Researcher: The target is a DUF7674 domain-containing protein from Pontibacter: MLSEQESIEIMLKLFPEFKDKLEEHRDSWGDNKYEFGLEMAQFSSLAYDKIKSGTEEDIIKLADFAEQMLADGNEIVRWAVKYEYLENITNNDGERDFPIERFTKKLKPLSVEFCKELDKGWGTKTTGIY

The starting antibody Fv, numbered sequentially along each chain, is: VH: QVQLQESGPGLVKPSETLSLTCTVSGFSNKFDSYHWVRQAPGKGLEWLGVIRLNGKSAYNTPFTSRLTISVDTSKNQFSLKLSSVTAADTAVYYCARMDLSEEFHWGQGTLVTVSS VL: EIVLTQSPDFQSVTPKEKVTITCRASQSIIVMLHWYQQKPDQSPKLLIKHADQLESGIPSRFSGSGSGTDFTLTINSLEAEDAATYYCQQLLPRPFTFGQGTKLEIK

Predicted structure:
């Protein structure tokens, strides 16, 4: 199973520019140890930007990342990709000028299943997965 | 530092609707979520529900039929309405903002008494 | 719904002693557990995030440990100001739930 550190390495391989955001984020926390959940949330912010203005290849990488973490991640990694990545991204559904279907239509089965679970909890219907 | 302040009537009659408002110093981060938690006198903390700035809300199971949480971004406020109250709904009601670090920033709380 | 059970419900302790409070979850919550301190007529104060991460500004005599279903808050060398009620909270699934509380008093 993929560890937190291995998941960070995958993020950096997929998007090398995330390194600067990750280092900035860690510095702003002072002496506290970094938290993997917060790092995943920062990666979800990168995902948001790519969904708005990135290439289709970028979006495929972001969707496949979610599926890989759900399939192969350890317990902490699977939690973070659910609640600090997929939920954060889909919370922008319905926002003006946010083309979420670029991302949601590329989601694989484990990711789609989780987004449907989120919809039950929120009473919503994620665009592009039904 | 975010500031939150609960306001509303301190006394509500049984069977009526409890209505509270939380005024927030600002709605600047779209990823934050806004929560209501209550604490009956001498009892523990009970999470009631959450709303996000886009209007998405989720409620603790016992409250799904009676509770509505709403947000008004133009007034920097989110609110709680709890219908059909009984004495069991007497509590201190806290509003809270949860940031991406999963830390609750609590208001100071307001006591609501349900009594004839 | 995930039930959190704290132990003990109440403890009277002598200053400078080590205090251990436990929180047990009805199913695994990984490390998604916070510890709070609450004094009378005050809002809860966050002590520990994600089982073991000490919140900024909290004295180092407080520490947390555990994962899965069994979690512990430890106060090394208790001080009089630590008399309060302590709560654990899980943040894995909604609804977010709290333990029933542990009241500490100073002898």
């Amino acid at each position: 199973m993929l560890s937190e550190q291995e998941s960070i390495e995958i993020m950096l391989k997929l998007f090398p520019e995330f390194k600067d955001k990750l280092e900035e984020h860690r510095d702003s926390w002072g002496d506290n140890k970094y938290e993997f959940g917060l790092e995943m949330a920062q990666f979800s912010s990168l995902a948001y930007d790519k969904i708005k203005s990135g290439t289709e290849e970028d979006i495929i990488k972001l969707a496949d990342f979610a599926e890989q973490m759900l399939a192969d991640g350890n317990e902490i990694v699977r939690w973070a990709v659910k609640y600090e990545y997929l939920e954060n991204i889909t919370n922008n559904d319905g926002e003006r000028d946010f083309p979420i279907e670029r991302f949601t239509k590329k989601l694989k089965p484990l990711s789609v299943e989780f987004c449907k679970e989120l919809d039950k909890g929120w009473g919503t219907k994620t665009t592009g997965i039904y | 530092q975010v500031q939150l302040q609960e306001s509303g009537p301190g006394l509500v009659k049984p069977s009526e609707t409890l209505s509270l408002t939380c005024t927030v110093s600002g709605f600047s981060n779209k990823f934050d979520s806004y929560h209501w938690v209550r604490q009956a006198p001498g009892k523990g903390l009970e999470w009631l529900g959450v709303i996000r700035l886009n209007g998405k809300s989720a409620y603790n199971t016992p409250f799904t039929s009676r509770l509505t949480i709403s947000v008004d971004t133009s007034k920097n406020q989110f609110s709680l309405k709890l219908s059909s109250v009984t004495a069991a709904d007497t509590a201190v009601y806290y509003c809270a903002r949860m940031d991406l670090s999963e830390e609750f920033h609590w208001g100071q709380g307001t006591l609501v008494t349900v009594s004839s | 719904e995930i039930v959190l059970t704290q132990s003990p419900d109440f403890q009277s302790v002598t200053p400078k002693e080590k205090v251990t409070i436990t929180c047990r979850a009805s199913q695994s919550i990984i490390v998604m557990l916070h510890w709070y301190q609450q004094k009378p007529d005050q809002s809860p104060k966050l002590l520990i995030k994600h089982a073991d991460q000490l919140e900024s500004g909290i004295p180092s005599r407080f520490s947390g440990s555990g994962s899965g279903t069994d979690f512990t808050l430890t106060i090394n060398s208790l001080e009089a100001e630590d008399a309060a009620t302590y709560y654990c909270q899980q943040l894995l699934p909604r609804p977010f739930t709290f333990g029933q509380g542990t009241k500490l008093e100073i002898k």

Modeller: All structures and binding outcomes here are computed predictions, not measurements.

Researcher: How does predicted affinity change with light-chain R94->K, in CDR-L3?

Modeller: It falls, so the starting design remains the baseline. Lysine keeps the positive charge but lacks arginine's broad guanidinium group. Neither version is placed reliably on the target, so contacts cannot explain the difference.

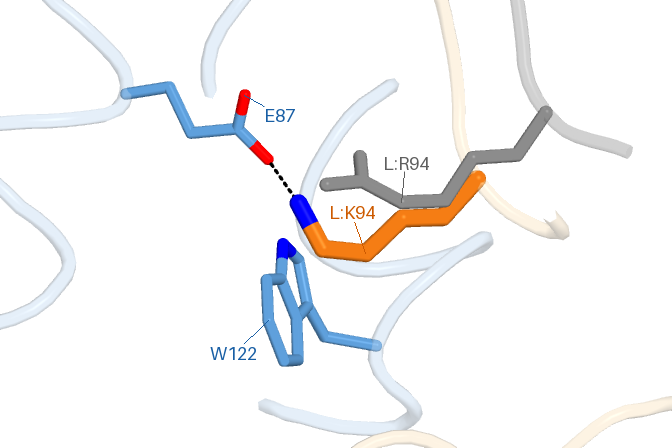
Light-chain R94->K, with the old side chain in gray, the new one in orange, and target E87 and W122 in blue. Only one of the repeated predictions is pictured each time, with dashes for its possible hydrogen bonds; the description keeps to bonds found in a majority of the models.

Researcher: If I skip heavy-chain S57->M, in CDR-H2, do I miss a better binder?

Modeller: No, predicted binding declines. A small polar side chain becomes a longer hydrophobic one, but the docking is too uncertain to say what either touches.

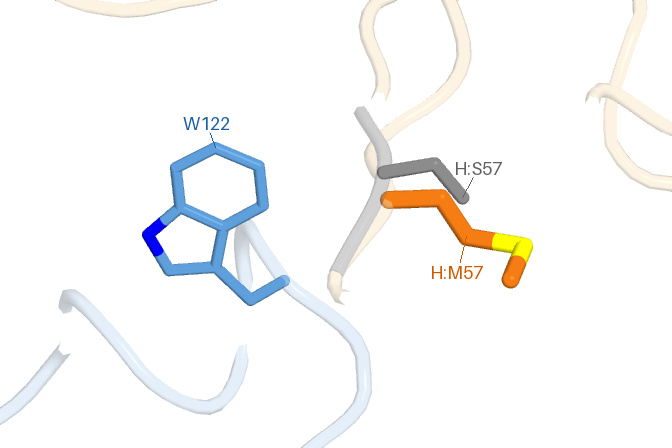
Heavy-chain S57->M, shown with target W122.

Researcher: In which direction does light-chain M32->I, in CDR-L1, push binding?

Modeller: Downward, in the prediction. Isoleucine is also hydrophobic, though branched and stiffer than methionine. Without a dependable complex, the cause stays open.

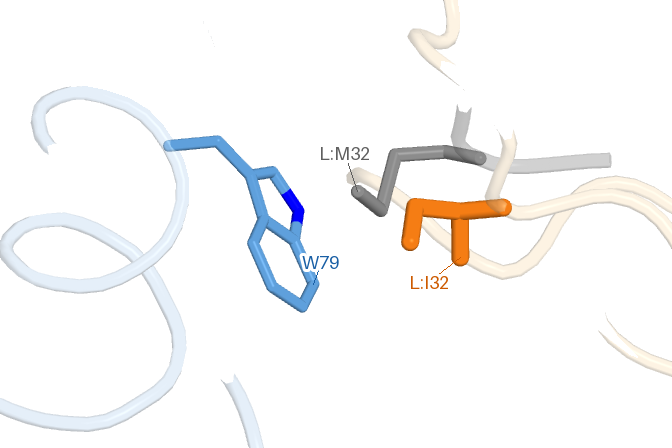
Light-chain M32->I, shown with target W79.

Researcher: What happens to affinity with light-chain I30->N, in the same loop?

Modeller: Predicted affinity falls, and the baseline is still the starting design. A polar amide replaces a hydrocarbon side chain, but again there is no settled binding geometry to interpret.

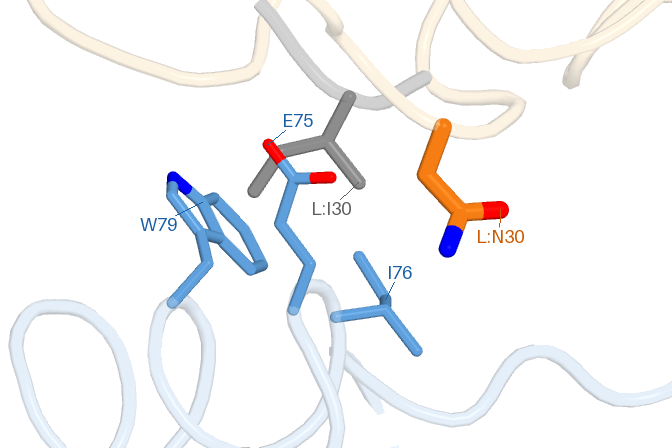
Light-chain I30->N, shown with target E75, I76 and W79.

Researcher: Would leaving out light-chain V31->Y, also in CDR-L1, mean missing a better binder?

Modeller: Yes, keep it. It is predicted to bind far better and becomes the baseline. With valine the antibody has no reliable placement, whereas the tyrosine rests against target K33, in a loop, and I76, in a helix. Its large ring plausibly spans their hydrocarbon surfaces and helps anchor the antibody.

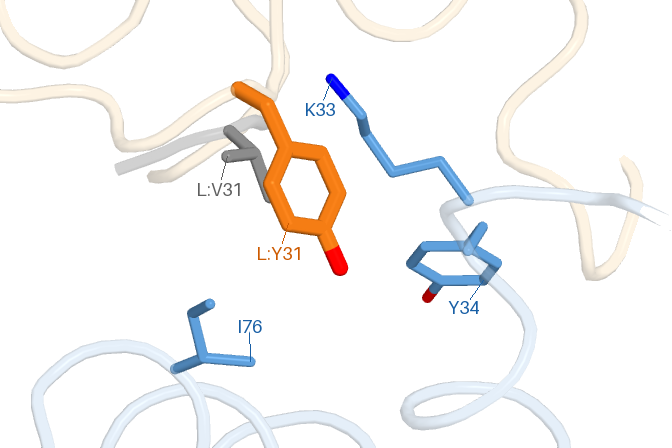
Light-chain V31->Y, shown with target K33, Y34 and I76.

Researcher: Which way does light-chain L92->Y, in CDR-L3, move binding?

Modeller: Upward, by the prediction, and it joins the baseline. Leucine already lies against target W79, on a helix. Tyrosine keeps that contact, and a backbone hydrogen bond to W79 appears. Such a bond needs no particular side chain, so the benefit may come more from pairing an aromatic ring with the tryptophan.

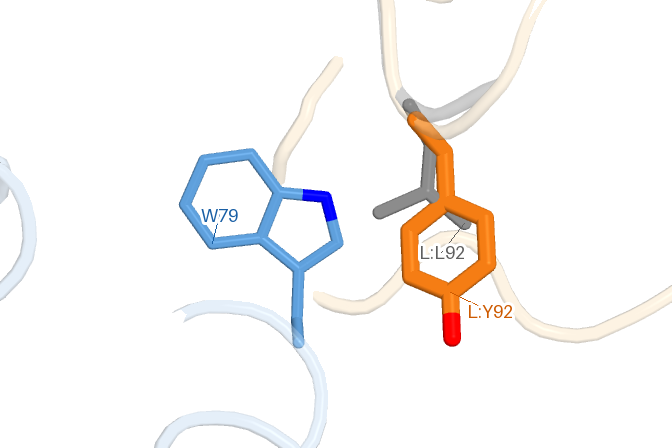
Light-chain L92->Y, shown with target W79.

Researcher: Describe the effect of making light-chain Y31->A, M32->K, H50->Y and D52->T together.

Modeller: Predicted affinity falls sharply, and none is kept. In CDR-L1, alanine gives up the tyrosine's contacts with target K33 and I76, while lysine keeps methionine's contact with target W79 but loses Y34. In CDR-L2, the histidine that lay against target Y34 becomes a tyrosine that only grazes L38, and threonine loses aspartate's salt bridge to target K33.

Heavy-chain E102 also lets go of target Y34 and W79. New hydrogen bonds from heavy-chain K30 and K56, to target Y48 and N91 respectively, do not compensate. A loosened hold on the target's K33 and Y34 loop is a likely cause, but no single mutation can be blamed.

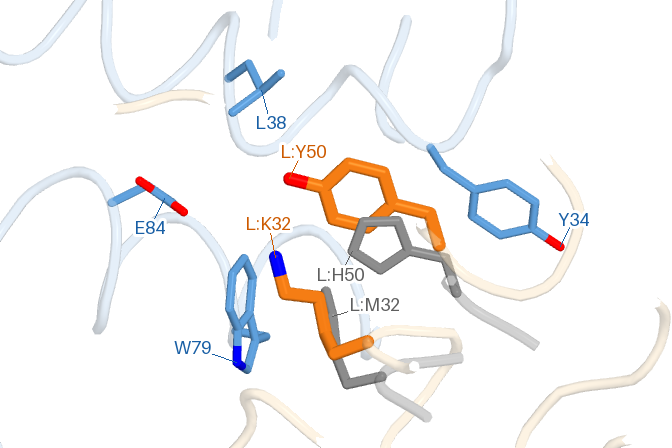
Light-chain M32->K and H50->Y, shown with target Y34, L38, W79 and E84.

Researcher: Suppose I drop light-chain R94->Y from the panel. Am I losing a better binder?

Modeller: No, predicted binding declines steeply. In the baseline, the arginine forms a salt bridge with target E87 and leans on W122. Tyrosine preserves the tryptophan contact but cannot supply the charge pair, which probably matters here. Farther off, heavy-chain E102 loses target Y34, and light-chain Y31 loses target K33.

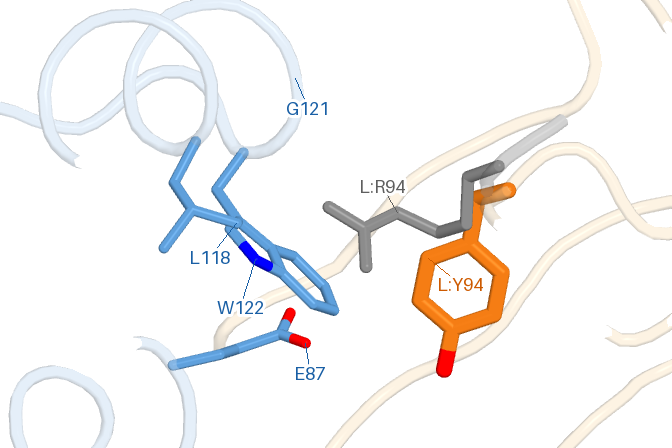
Light-chain R94->Y, shown with target E87, L118, G121 and W122.

Researcher: And where does light-chain R94->L take binding?

Modeller: Downward in the model, so arginine stays. Leucine holds neither target E87 nor W122. Light-chain Y92 loses its backbone bond to target W79 while gaining contact with Y83, and heavy-chain K56 gains a hydrogen bond to target N91. Arginine seems to offer charge, reach and a flat packing surface together. The earlier lysine result fits that reading, though it comes without a trustworthy structure.

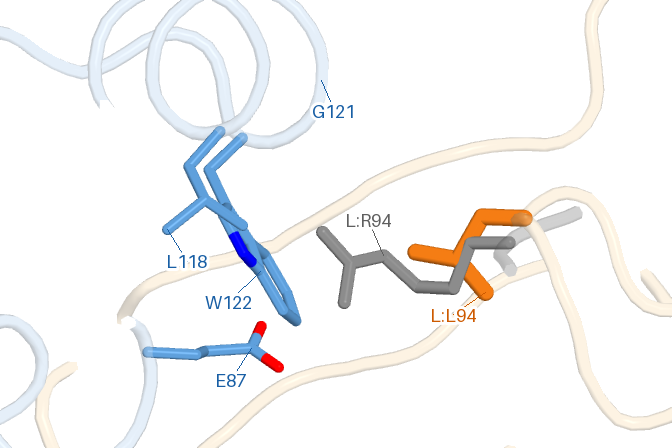
Light-chain R94->L, shown with target E87, L118, G121 and W122.

Researcher: How does affinity respond to heavy-chain E102->R, in CDR-H3?

Modeller: Predicted affinity rises, giving a new baseline. Glutamate hydrogen-bonds to target Y34, but sits near another negative charge, target E84. Arginine gives up that bond and keeps the packing against target Y34 and W79. Relief of repulsion is a reasonable explanation, although no salt bridge to E84 appears. Heavy-chain S101 also gains a hydrogen bond to target N32 and contact with Y34, and light-chain H50 now meets target K33.

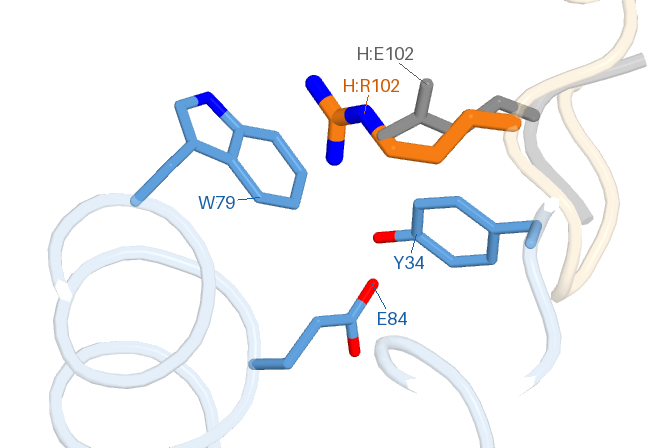
Heavy-chain E102->R, shown with target Y34, W79 and E84.

Researcher: One trial combines heavy-chain F31->L, K56->R and R102->K with light-chain M32->L. Would omitting it cost me a better binder?

Modeller: Yes, it is predicted to bind better, and all four enter the baseline. At heavy-chain 56, in CDR-H2, arginine retains lysine's contacts with target W122 and T124, adding contact with N91 and a hydrogen bond to the backbone of T90. Both leucines preserve their predecessors' partners: target N88 for heavy-chain 31, in CDR-H1, and target Y34 and W79 for light-chain 32.

Heavy-chain K102 keeps target Y34 but loses W79, and heavy-chain S101 no longer rests on target Y34. The new arginine contacts may help, but this trial cannot divide the credit.

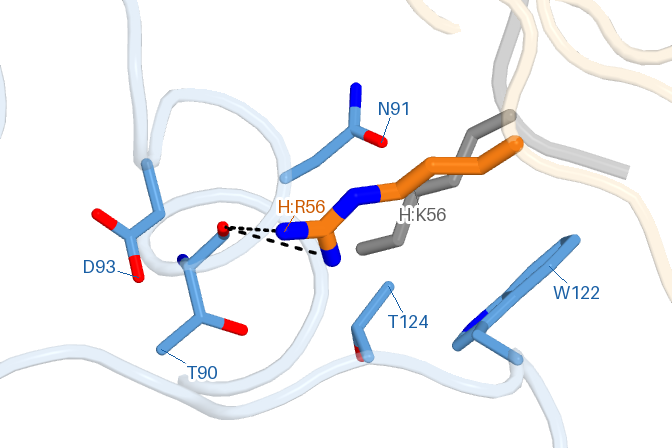
Heavy-chain K56->R, shown with target T90, N91, D93, W122 and T124.

Researcher: In which direction do heavy-chain S57->R and S101->G, together with light-chain Y31->F and R94->G, push binding?

Modeller: Far downward, as modelled, so the baseline stands. Heavy-chain 57 goes from brushing target G121 and W122 to having no stable partner. Heavy-chain 101 trades its hydrogen bond to target N32 for glancing contacts. Light-chain F31 keeps target K33 and I76 but exchanges Y34 for W79, and light-chain G94 loses the salt bridge to target E87 and only skims W122.

Hydrogen bonds from heavy-chain N54 to target N91 and light-chain S28 to target E75 also disappear. The result agrees with the other replacements of light-chain R94, but any of these mutations could contribute.

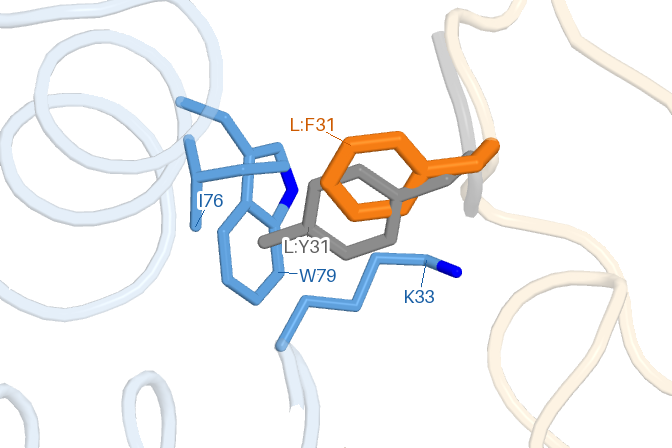
Light-chain Y31->F, with the old binder laid onto the new pose, shown with target K33, I76 and W79.

Researcher: What does heavy-chain K30->H, in CDR-H1, do to affinity?

Modeller: Predicted affinity drops a long way, so lysine stays. It hydrogen-bonds to target N92, whereas histidine finds no lasting contact, perhaps because it is too short. Heavy-chain L31 also loses target N88, and heavy-chain N54 its bond to target N91. A new hydrogen bond from heavy-chain R56 to target T124 does not make up for this.

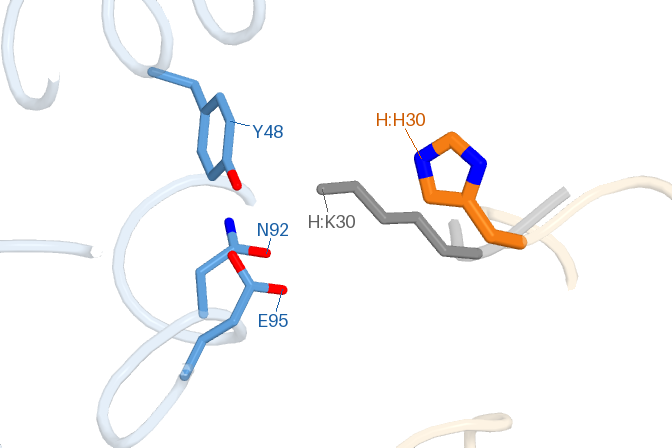
Heavy-chain K30->H, shown with target Y48, N92 and E95.

Researcher: Would I overlook a better binder by setting aside light-chain D52->Q, in CDR-L2?

Modeller: No, set it aside. It is expected to bind far worse. Aspartate pairs with target K33, while neutral glutamine has no consistent partner. Light-chain Y31 loses target K33 too, and heavy-chain S101 and K102 lose target N32 and Y34 respectively. Light-chain K49 gains a salt bridge to target E35 but comes near the like charge of K33. The aspartate's charge pair appears to hold this whole target loop against the antibody.

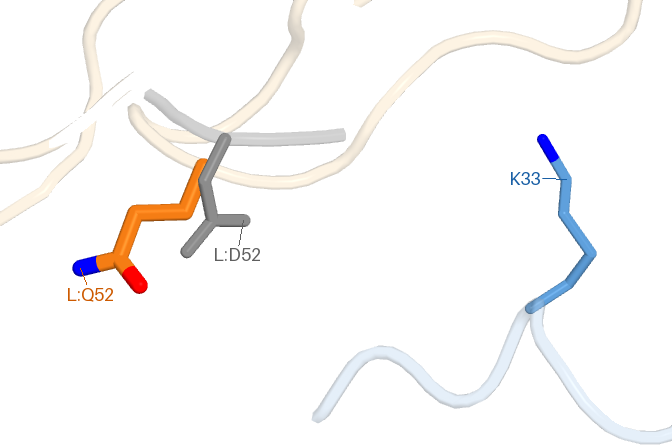
Light-chain D52->Q, shown with target K33.

Researcher: Which way does binding go with heavy-chain K102->E, which restores the starting residue?

Modeller: Strongly downward in the prediction, so the baseline keeps lysine. Lysine lies against target Y34, while glutamate contacts W79 and is again close to target E84. Heavy-chain S101 loses target N32, and light-chain Y31 and L32 lose target K33 and Y34 respectively, although light-chain K49 gains a salt bridge to target E35. Glutamate trails both arginine and lysine here, which supports the charge repulsion explanation.

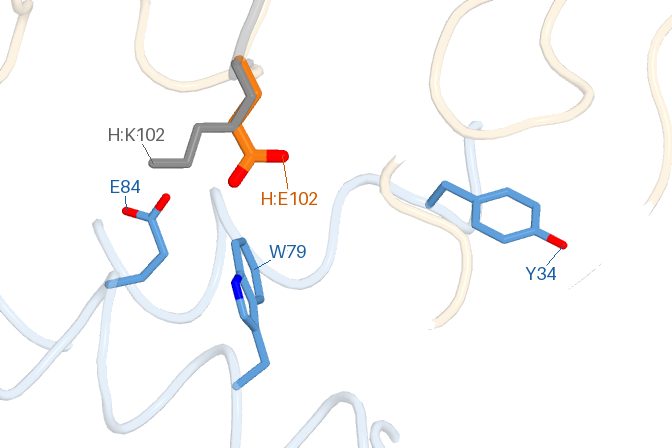
Heavy-chain K102->E, shown with target Y34, W79 and E84.

Researcher: Describe the change in affinity from light-chain Y92->L, also a return to the starting residue.

Modeller: Predicted affinity falls, and tyrosine is retained. Both residues touch target W79 and both make the backbone hydrogen bond, so that bond does not explain the preference. Light-chain I30 loses target W79, while light-chain Y31 gains a bond to the backbone of target K33. Tyrosine may support better packing around the tryptophan, but the contacts do not settle it.

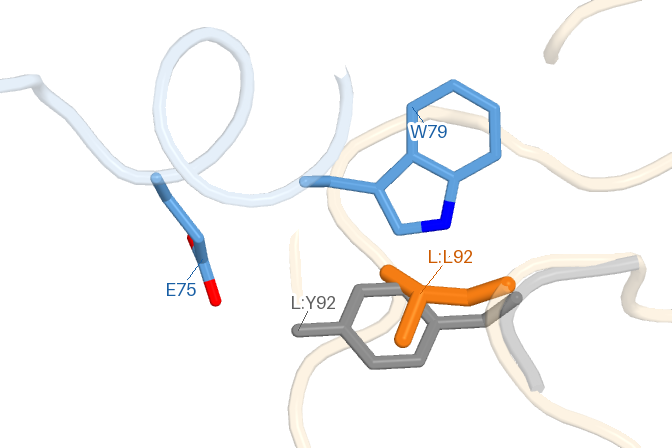
Light-chain Y92->L, shown with target E75 and W79.

Researcher: Which design ranks best overall?

Modeller: The one carrying heavy-chain F31->L, K56->R and E102->K, with light-chain V31->Y, M32->L and L92->Y. It is predicted to bind far better than the start, with a confidently modelled interface: VH: QVQLQESGPGLVKPSETLSLTCTVSGFSNKLDSYHWVRQAPGKGLEWLGVIRLNGRSAYNTPFTSRLTISVDTSKNQFSLKLSSVTAADTAVYYCARMDLSKEFHWGQGTLVTVSS VL: EIVLTQSPDFQSVTPKEKVTITCRASQSIIYLLHWYQQKPDQSPKLLIKHADQLESGIPSRFSGSGSGTDFTLTINSLEAEDAATYYCQQLYPRPFTFGQGTKLEIK

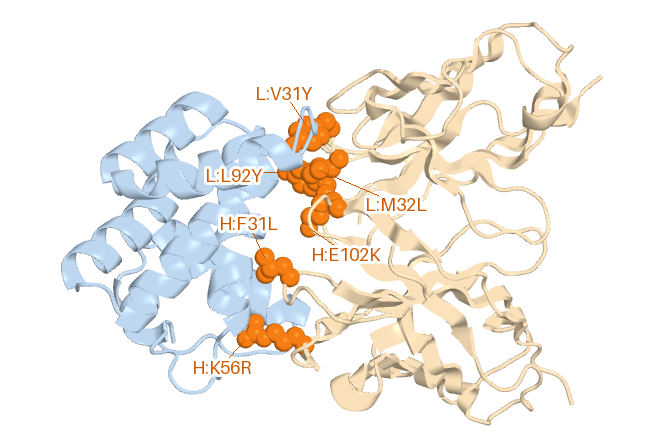
The whole final complex, with the target in pale blue, the binder in pale orange and the side chains that differ from the start as orange spheres.

Researcher: What does this target want from a binder?

Modeller: The predictions favor aromatic and hydrophobic cover over target K33, Y34, I76 and W79, supplied by tyrosines at light-chain 31 and 92 alongside light-chain I30, L32 and H50. Around that patch they favor matched charges: aspartate at light-chain 52 for target K33, arginine at light-chain 94 for target E87, and lysine or arginine at heavy-chain 102, where glutamate approaches target E84.

Along target T90 to N92, they favor hydrogen-bonding side chains at heavy-chain K30, N54 and R56, though only K30 is tested alone. Heavy-chain R52 also pairs with target E87, and heavy-chain V50, R52, R56 and A58 gather around target W122, roles inferred from the modelled structure.

The predictions argue against an acid at heavy-chain 102, neutralizing light-chain D52, replacing light-chain R94 even with lysine, putting histidine at heavy-chain 30, or trading either of those light-chain tyrosines for a smaller aliphatic residue.